Redesigning a minibinder against a Ligilactobacillus DUF1934 domain-containing protein

Target sequence: MNKIALLEDDKTVKLSIPRGYYVFAEMSTMADFNVKMILCDAQSQKVSFEGERQSKDALPPIRGFYQCDYDETELHIHIEDGIDLDLRVDSTDLYDQNEELAVRTVTAVGRDLADDKYNDFMLHLTIMRCNDL

Starting binder sequence: SFVDILENMLYEMENEDYFSRQSAIKFLDFMIERFPKQIEKLKKEEPSEDNEKKIKRAKKLIERAKKELEKVLASQ

In silico complex, binder last:
């Protein structure tokens, strides 16, 4: 089956979020540079989530909520040039008894490889259908 | 569960303000519109202790969401 998350470059990730599913976004940063993250429709570039923060303090996540109504999602990560970034993206799927996707999680974690800075950021997505509450 | 996630997001919204106004309104509107439909669906099923518990929980979440929406709209 097709890969759920695919890195295209250091700062753009293609994500498969099924139409009609709800997305709960949590963006966390602990970085001395500005981090901006956008989830958008790959085709139209219409924005569904945007978060932006520059803080070394441990702050609560920037949160978002939307229902996805397009087939292919892009995550764009905007940071300044010159950061030696290690970006990792992973996902998990949980299926119901009818083998339909119940929950998909996506975690994107960025770490500045400069050892003495301890800069990082994260986006965690919980993707769920709402068949029964 | 989905309801657990919704309840946690509502709790965070009630106690923290790291949502955009637009995201908060979308989320609260969803809760206020969707949970009454779920309550009606549960009422059409055979009565059970589990269904009664789900209905009670949903009613409480609707009221909490309405209260929070009033606060968000007033904060302009």
């Amino acid at each position: 089956m097709n890969k759920i998350a695919l890195l295209e470059d250091d700062k753009t990730v293609k994500l498969s979020i099924p139409r009609g599913y709800y997305v709960f976004a949590e963006m966390s940063t602990m970085a001395d540079f500005n981090v901006k993250m956008i989830l958008c429709d790959a085709q139209s570039q219409k924005v569904s989530f945007e978060g932006e923060r520059q803080s070394k303090d441990a702050l609560p996540p920037i949160r978002g909520f939307y229902q996805c109504d397009y087939d292919e999602t892009e995550l764009h990560i905007h940071i300044e040039d010159g950061i030696d970034l290690d970006l990792r993206v992973d996902s998990t799927d949980l299926y119901d008894q009818n083998e339909e996707l119940a929950v998909r999680t996506v975690t994107a974690v960025g770490r500045d490889l400069a050892d003495d800075k301890y800069n990082d950021f994260m986006l965690h997505l919980t993707i769920m259908r709402c068949n029964d509450l | 569960s989905f309801v657990d996630i919704l309840e946690n997001m509502l709790y965070e919204m009630e106690n923290e303000d790291y949502f955009s106004r637009q995201s908060a309104i979308k989320f609260l509107d969803f809760m206020i519109e969707r949970f009454p439909k779920q309550i009606e669906k549960l009422k059409k099923e055979e009565p059970s202790e589990d269904n009664e518990k789900k209905i009670k929980r949903a009613k409480k979440l609707i009221e909490r969401a309405k209260k929070e929406l009033e606060k968000v709209l007033a904060s302009q």

Every structure and outcome here is computed, with no measured affinity behind it.

Checked in silico, Phe27 to Met in the binder's second helix looks like an upgrade. Both side chains rest against target Phe65, which binder Leu6 now also reaches. A flexible methionine may let the helices settle better around that ring. Met27 is carried forward.

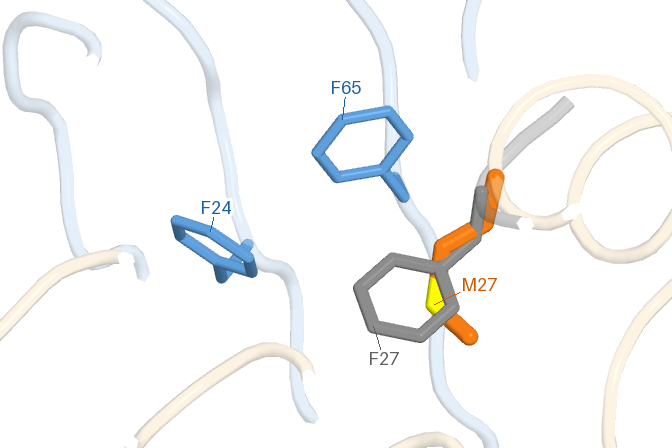
Phe27 to Met beside target Phe24 and Phe65, with the old side chain gray, the new one orange and target residues blue. Throughout, dashed lines are the polar contacts of just the one model drawn; only those that persist from model to model count as bonds in the text.

If Phe2 to Glu and Glu12 to Met are tested together, they should come out far behind the best design so far. In the first helix, Phe2 lay among target Tyr22, Phe24 and Met128, and Glu12 against target Arg63. The candidate has no reliable placement. A charge in that greasy patch is probably costly, though either replacement could be responsible.

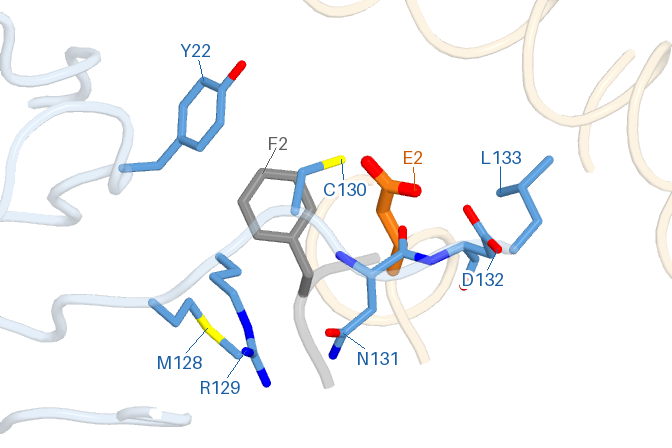
Phe2 to Glu, overlaid on the earlier design's pose, near target Tyr22, Met128 and Cys130.

The candidate with Phe2 to Ile, Asp17 to Trp and Met27 to Tyr, modelled with the target, is seemingly a much weaker binder. It gives up the ring at position 2, a loop salt bridge to target Arg63 and the methionine on target Phe65. No dependable pose emerges to separate these effects.

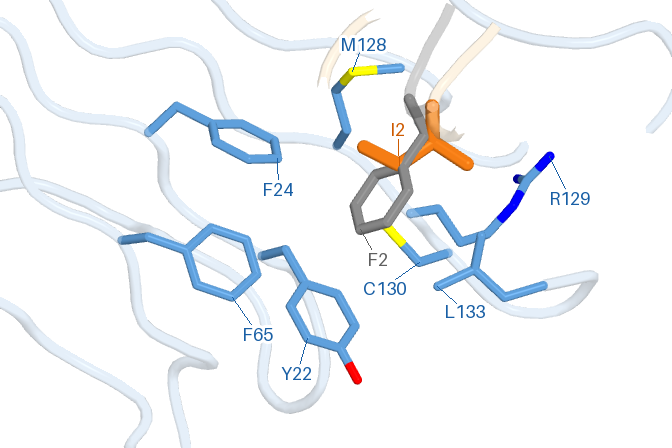
Phe2 to Ile near target Tyr22, Phe24, Phe65 and Met128.

Predicted affinity following Leu6 to Trp and Leu42 to Lys turns out far lower. The binder's Leu6 sat against target Phe24 and Phe65, and its Leu42 against target Leu133. The binding position becomes uncertain; excess bulk at one site or charge at the other might be why.

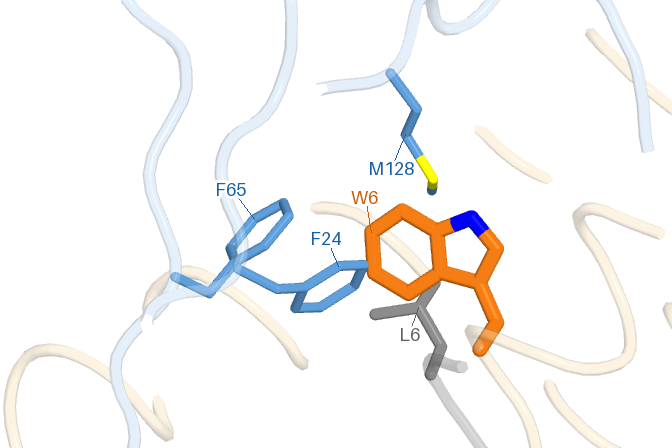
Leu6 to Trp near target Phe24, Phe65 and Met128.

Here Met9 to Phe, in the first helix, raises predicted binding. Methionine touched only target Phe24, while the ring also reaches target Glu26 and Arg63. A broad, flat side chain seems to cover this stretch of strands better. Phe9 joins Met27 in the best design so far.

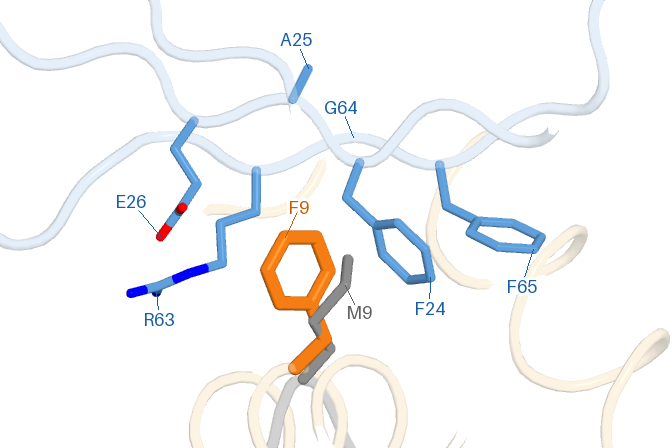
Met9 to Phe near target Phe24, Glu26 and Arg63.

The binder bearing Phe19 to Leu is predicted to engage the target less tightly than the best design so far. This loop position still touches target Arg63, but binder Tyr18 loses target Pro60. The ring may suit arginine's flat, charged end and help hold the loop in place.

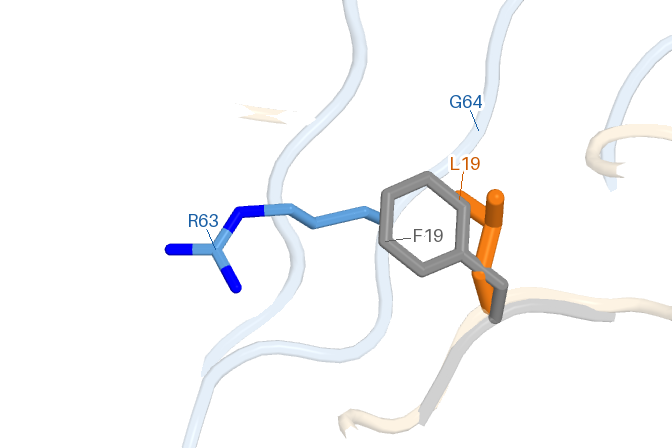
Phe19 to Leu beside target Arg63 and Gly64.

Checked computationally, Phe30 to Ile in the second helix looks like a large downgrade. Isoleucine keeps target Tyr22 and Phe65 but loses Cys130, and the salt bridge from binder Lys41 to target Asp132 disappears. A shorter, branched side chain probably fills this aromatic site poorly.

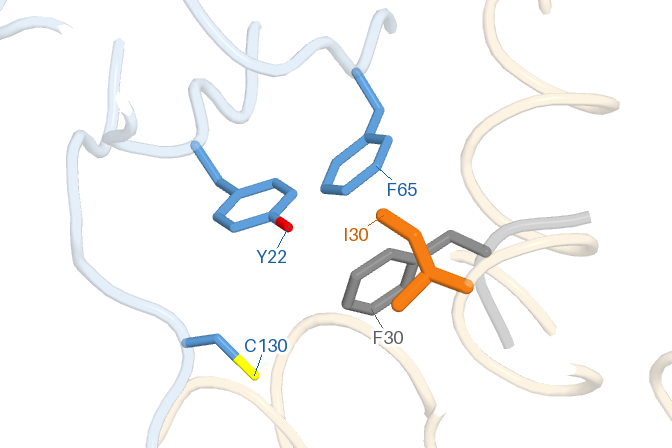
Phe30 to Ile near target Tyr22, Phe65 and Cys130.

If Leu6 to Phe is tested, it should fall far behind the best design so far. Position 6 still meets target Phe24 and Phe65, but binder Phe2 loses target Phe65 and binder Phe9 loses target Glu26. The larger ring may push its neighbours out of place.

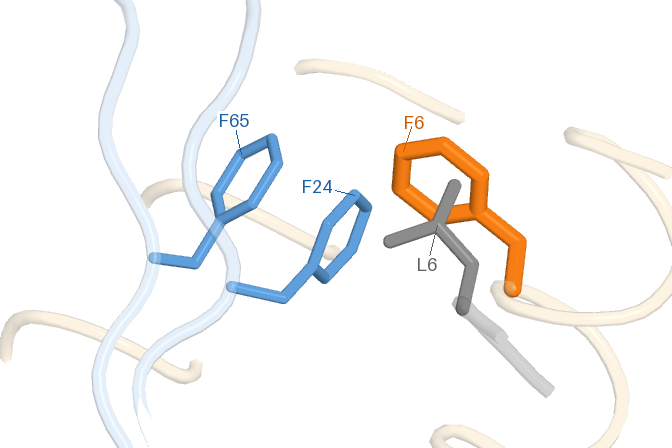
Leu6 to Phe beside target Phe24 and Phe65.

The Phe9 to Gln candidate appears in the modelled complex to be a much weaker binder. Glutamine retains target Phe24 but loses Glu26 and Arg63, and binder Glu12 no longer lies against that arginine. Methionine had similarly limited reach, so glutamine's polarity may add to the cost of losing the ring.

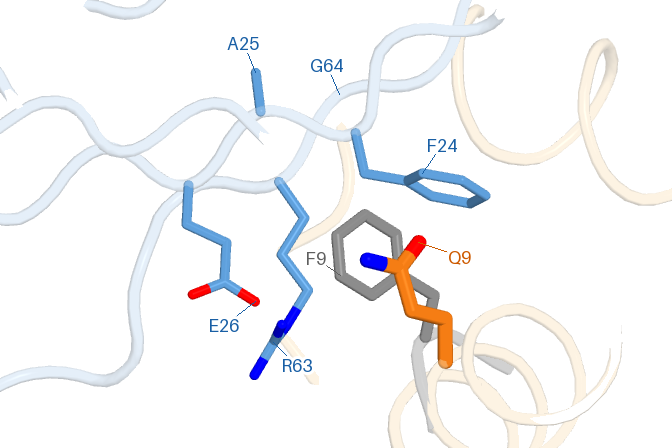
Phe9 to Gln near target Phe24, Glu26 and Arg63.

Computed affinity following Phe2 to Trp turns out far lower. Phenylalanine touched target Tyr22, Phe24, Phe65, Met128, Arg129 and Cys130, whereas tryptophan keeps only Met128 and Cys130. The site seems to select for shape, with the larger ring unable to settle among the target's aromatics.

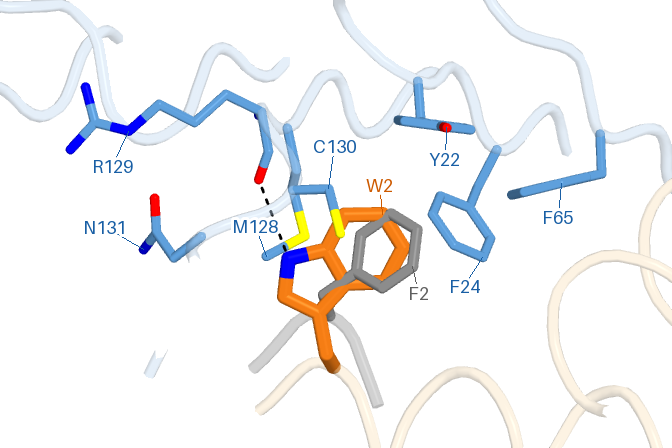
Phe2 to Trp near target Tyr22, Phe24, Phe65, Met128 and Cys130.

Here Leu6 to Ala, Phe35 to Arg and Ala58 to Gly together sharply lower predicted binding. The binder's Leu6 covered target Phe24 and Phe65, while its Phe35 and third-helix Ala58 touched target Leu133. No trustworthy pose results. Each replacement removes hydrophobic surface, and glycine may also loosen the helix.

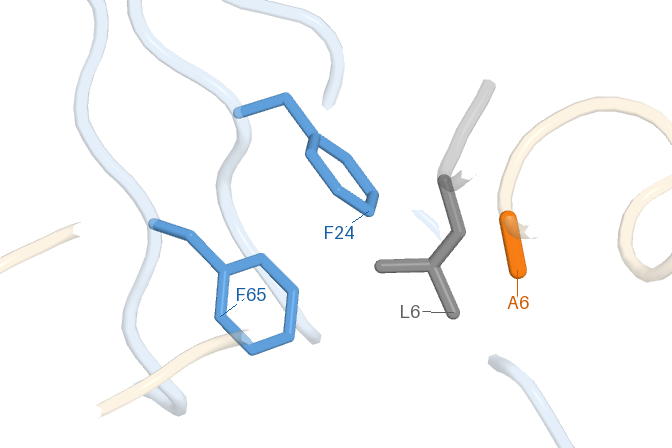
Leu6 to Ala beside target Phe24 and Phe65.

The binder bearing Phe30 to Ala is expected to hold the target far less tightly than the best design so far. Alanine makes no lasting contact where the ring met target Tyr22, Phe65 and Cys130. The binder shifts, and its Phe2 leaves target Phe24 and Met128. Together with the isoleucine result, this suggests that Phe30 anchors the pose.

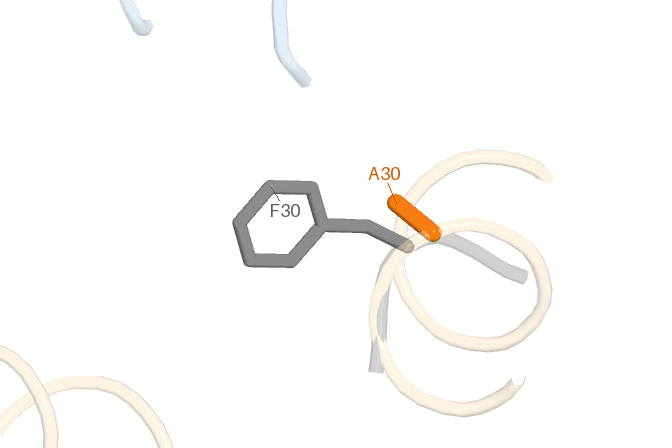
Phe30 to Ala, with the old binder overlaid on the new pose and no target residue near enough to draw.

Checked in silico, Glu12 to His with Lys26 to Phe looks like an upgrade. His12 trades a salt bridge with target Arg63 for a hydrogen bond. In the second helix, Lys26 only grazed target Ser48 and Phe65, whereas Phe26 lies against target Tyr22, Phe65 and Tyr66. The added aromatic packing is a plausible benefit, but neither replacement is tried alone. Both are kept.

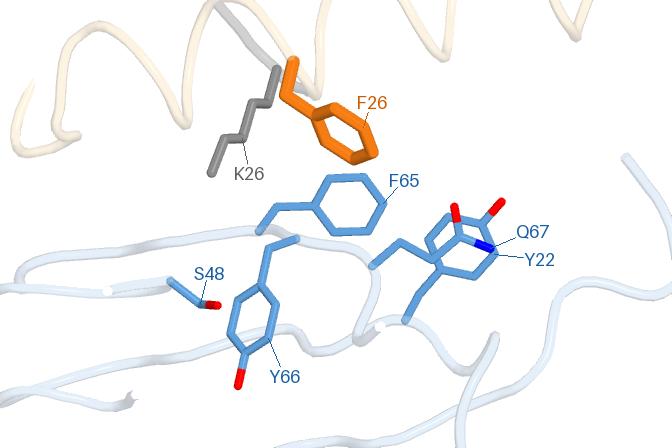
Lys26 to Phe near target Tyr22, Ser48, Phe65 and Tyr66.

If Ile5 to Met and Phe9 to Met are tested together, they should trail the best design so far. First-helix position 5 keeps target Phe24 and Thr126, while position 9 keeps target Phe24 and Arg63 but loses Glu26. This agrees with the earlier preference for Phe9, though Met5 may also contribute.

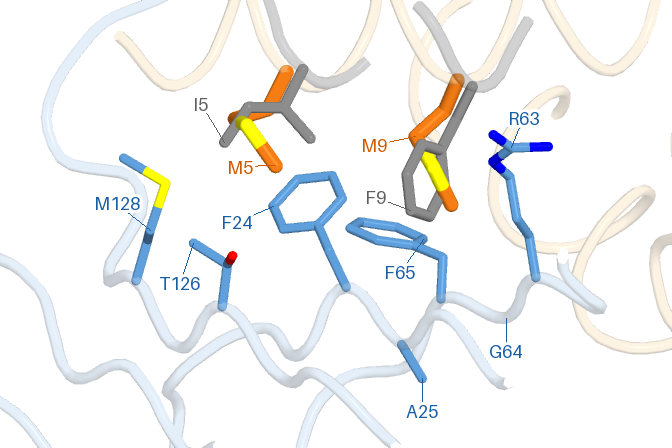
Phe9 to Met and Ile5 to Met near target Phe24, Arg63, Thr126 and Met128.

The candidate with Ser20 to Pro, Arg34 to Gln and Leu69 to Lys is seemingly a stronger binder when modelled. Ser20 just brushed target Arg63; Pro20 sits against target Ile62 and may stiffen the loop. Gln34 gives up arginine's hydrogen bonds to target Tyr22 and the Leu133 backbone, but binder Gln38 now bonds to that backbone and binder Lys41 pairs with target Asp132. Third-helix position 69 stays off the interface. The credit cannot be divided, and all three are carried forward.

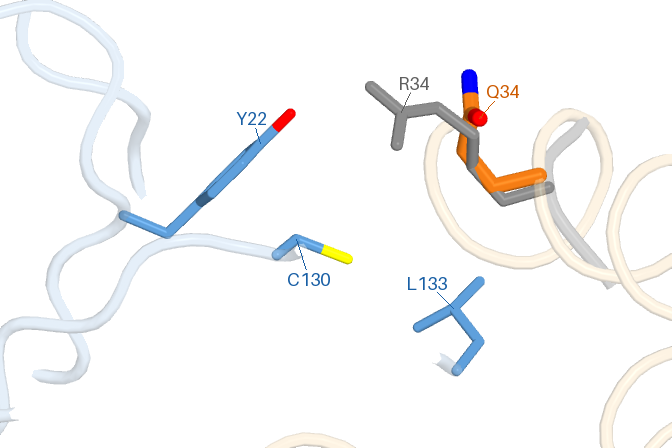
Arg34 to Gln near target Tyr22, Cys130 and Leu133.

Predicted affinity following Phe2 to Tyr, Phe19 to Ile and Phe30 to Leu turns out much lower. Tyr2 gains a hydrogen bond to the backbone of target Asn131 but loses target Phe65, Arg129 and Leu133. Ile19 loses target Gly64, and Leu30 loses target Leu133. The new bond apparently cannot offset the reduced packing, whichever replacement costs most.

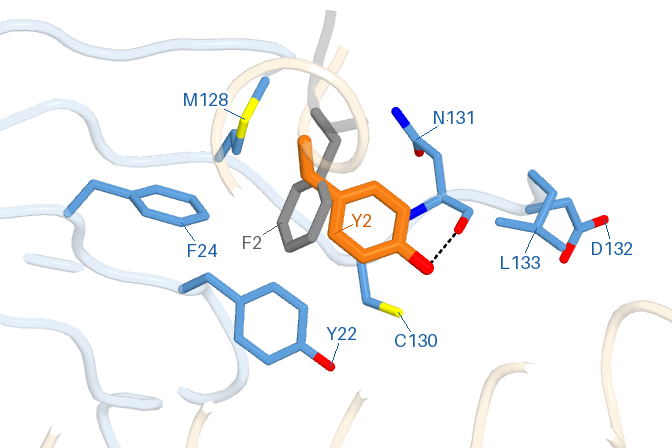
Phe2 to Tyr near target Tyr22, Phe24, Met128 and Asn131.

Here Phe2 to Val with Val3 to Tyr greatly lowers computed binding. Val2 keeps only target Phe24, Met128 and Cys130. Tyr3 extends valine's contact with target Leu133 to Cys130 and Asp132, but a ring on this terminal loop seems no substitute for one among the target's aromatics.

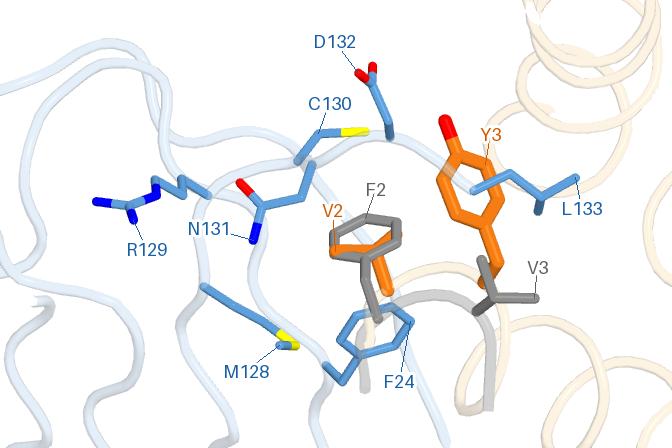
Phe2 to Val and Val3 to Tyr near target Phe24, Met128, Cys130, Asp132 and Leu133.

The binder bearing Leu6 to Ala and Tyr18 to Asn is predicted to bind less tightly than the best design so far. Ala6 keeps target Phe24 but loses Phe65. In the loop, Asn18 retains the backbone hydrogen bond with target Arg63 and adds a bond to target Arg53, but gives up target Pro60 and Ile62. Lost hydrophobic contact at either site could explain the drop.

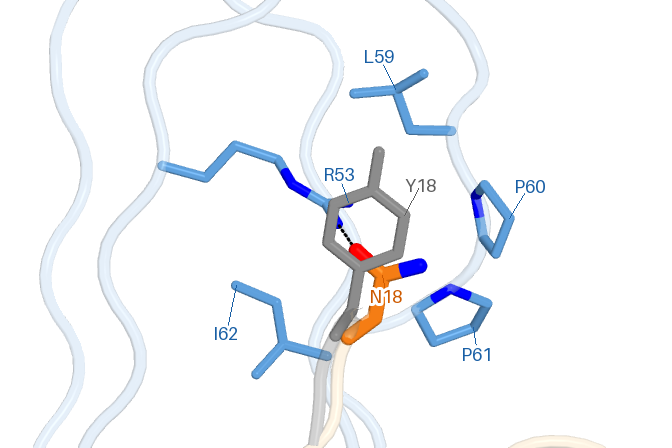
Tyr18 to Asn near target Arg53, Pro60 and Ile62.

Checked computationally, the combination of Glu16 to Phe, Pro20 to Val and Gln34 to Lys looks like a large downgrade. The binder's Glu16 touched target Pro60 and formed a salt bridge with Arg63, its Pro20 met target Ile62, and its Gln34 skimmed target Leu133. The candidate cannot be placed with confidence, so lost charge pairing and a looser loop are only possible causes.

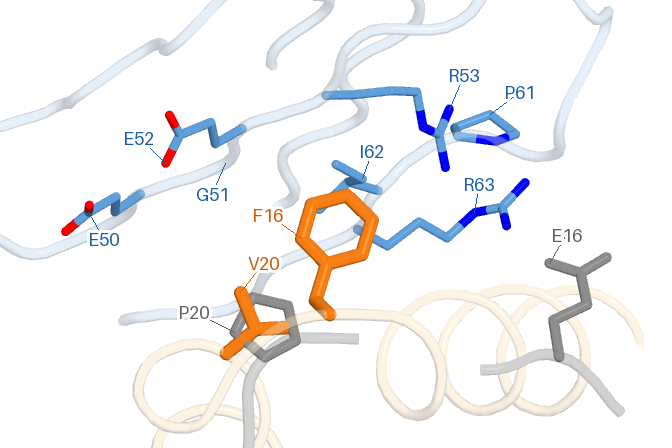
Glu16 to Phe and Pro20 to Val, overlaid on the earlier design's pose, near target Arg53, Ile62 and Arg63.

The best design overall carries Phe9, His12, Pro20, Phe26, Met27, Gln34 and Lys69. It is predicted to bind far better than the starting binder, with a confidently modelled interface.

Final binder sequence: SFVDILENFLYHMENEDYFPRQSAIFMLDFMIEQFPKQIEKLKKEEPSEDNEKKIKRAKKLIERAKKEKEKVLASQ

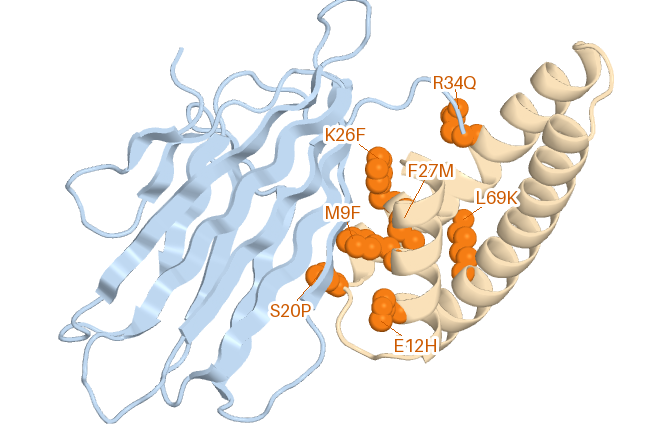
The final complex, with the target pale blue, the binder pale orange and side chains that differ from the start as orange spheres.

The predictions favor closely fitted hydrophobic cover for target Tyr22, Phe24, Phe65 and Met128. On the binder, that means phenylalanine at positions 2, 9 and 30, a mid-sized leucine at 6 and a flexible methionine at 27. Phe26 extends the cover to target Tyr66, though its support comes from a paired replacement.

Along target Pro60 to Gly64, the favored binder loop has aromatic Tyr18 and Phe19, a backbone hydrogen bond to target Arg63 and acidic Glu16 paired with that arginine. His12 and Pro20 sit here too, neither tried alone. At the target's chain end, binder Val3 and Phe35 cover Leu133, while binder Gln38 bonds to its backbone and binder Lys41 pairs with target Asp132.

The predictions argue against larger rings at binder positions 2 and 6, smaller aliphatic side chains at 19 and 30, and a polar one such as glutamine at 9. Candidates that give up hydrophobic packing at several sites also fare worse, even when they gain a hydrogen bond.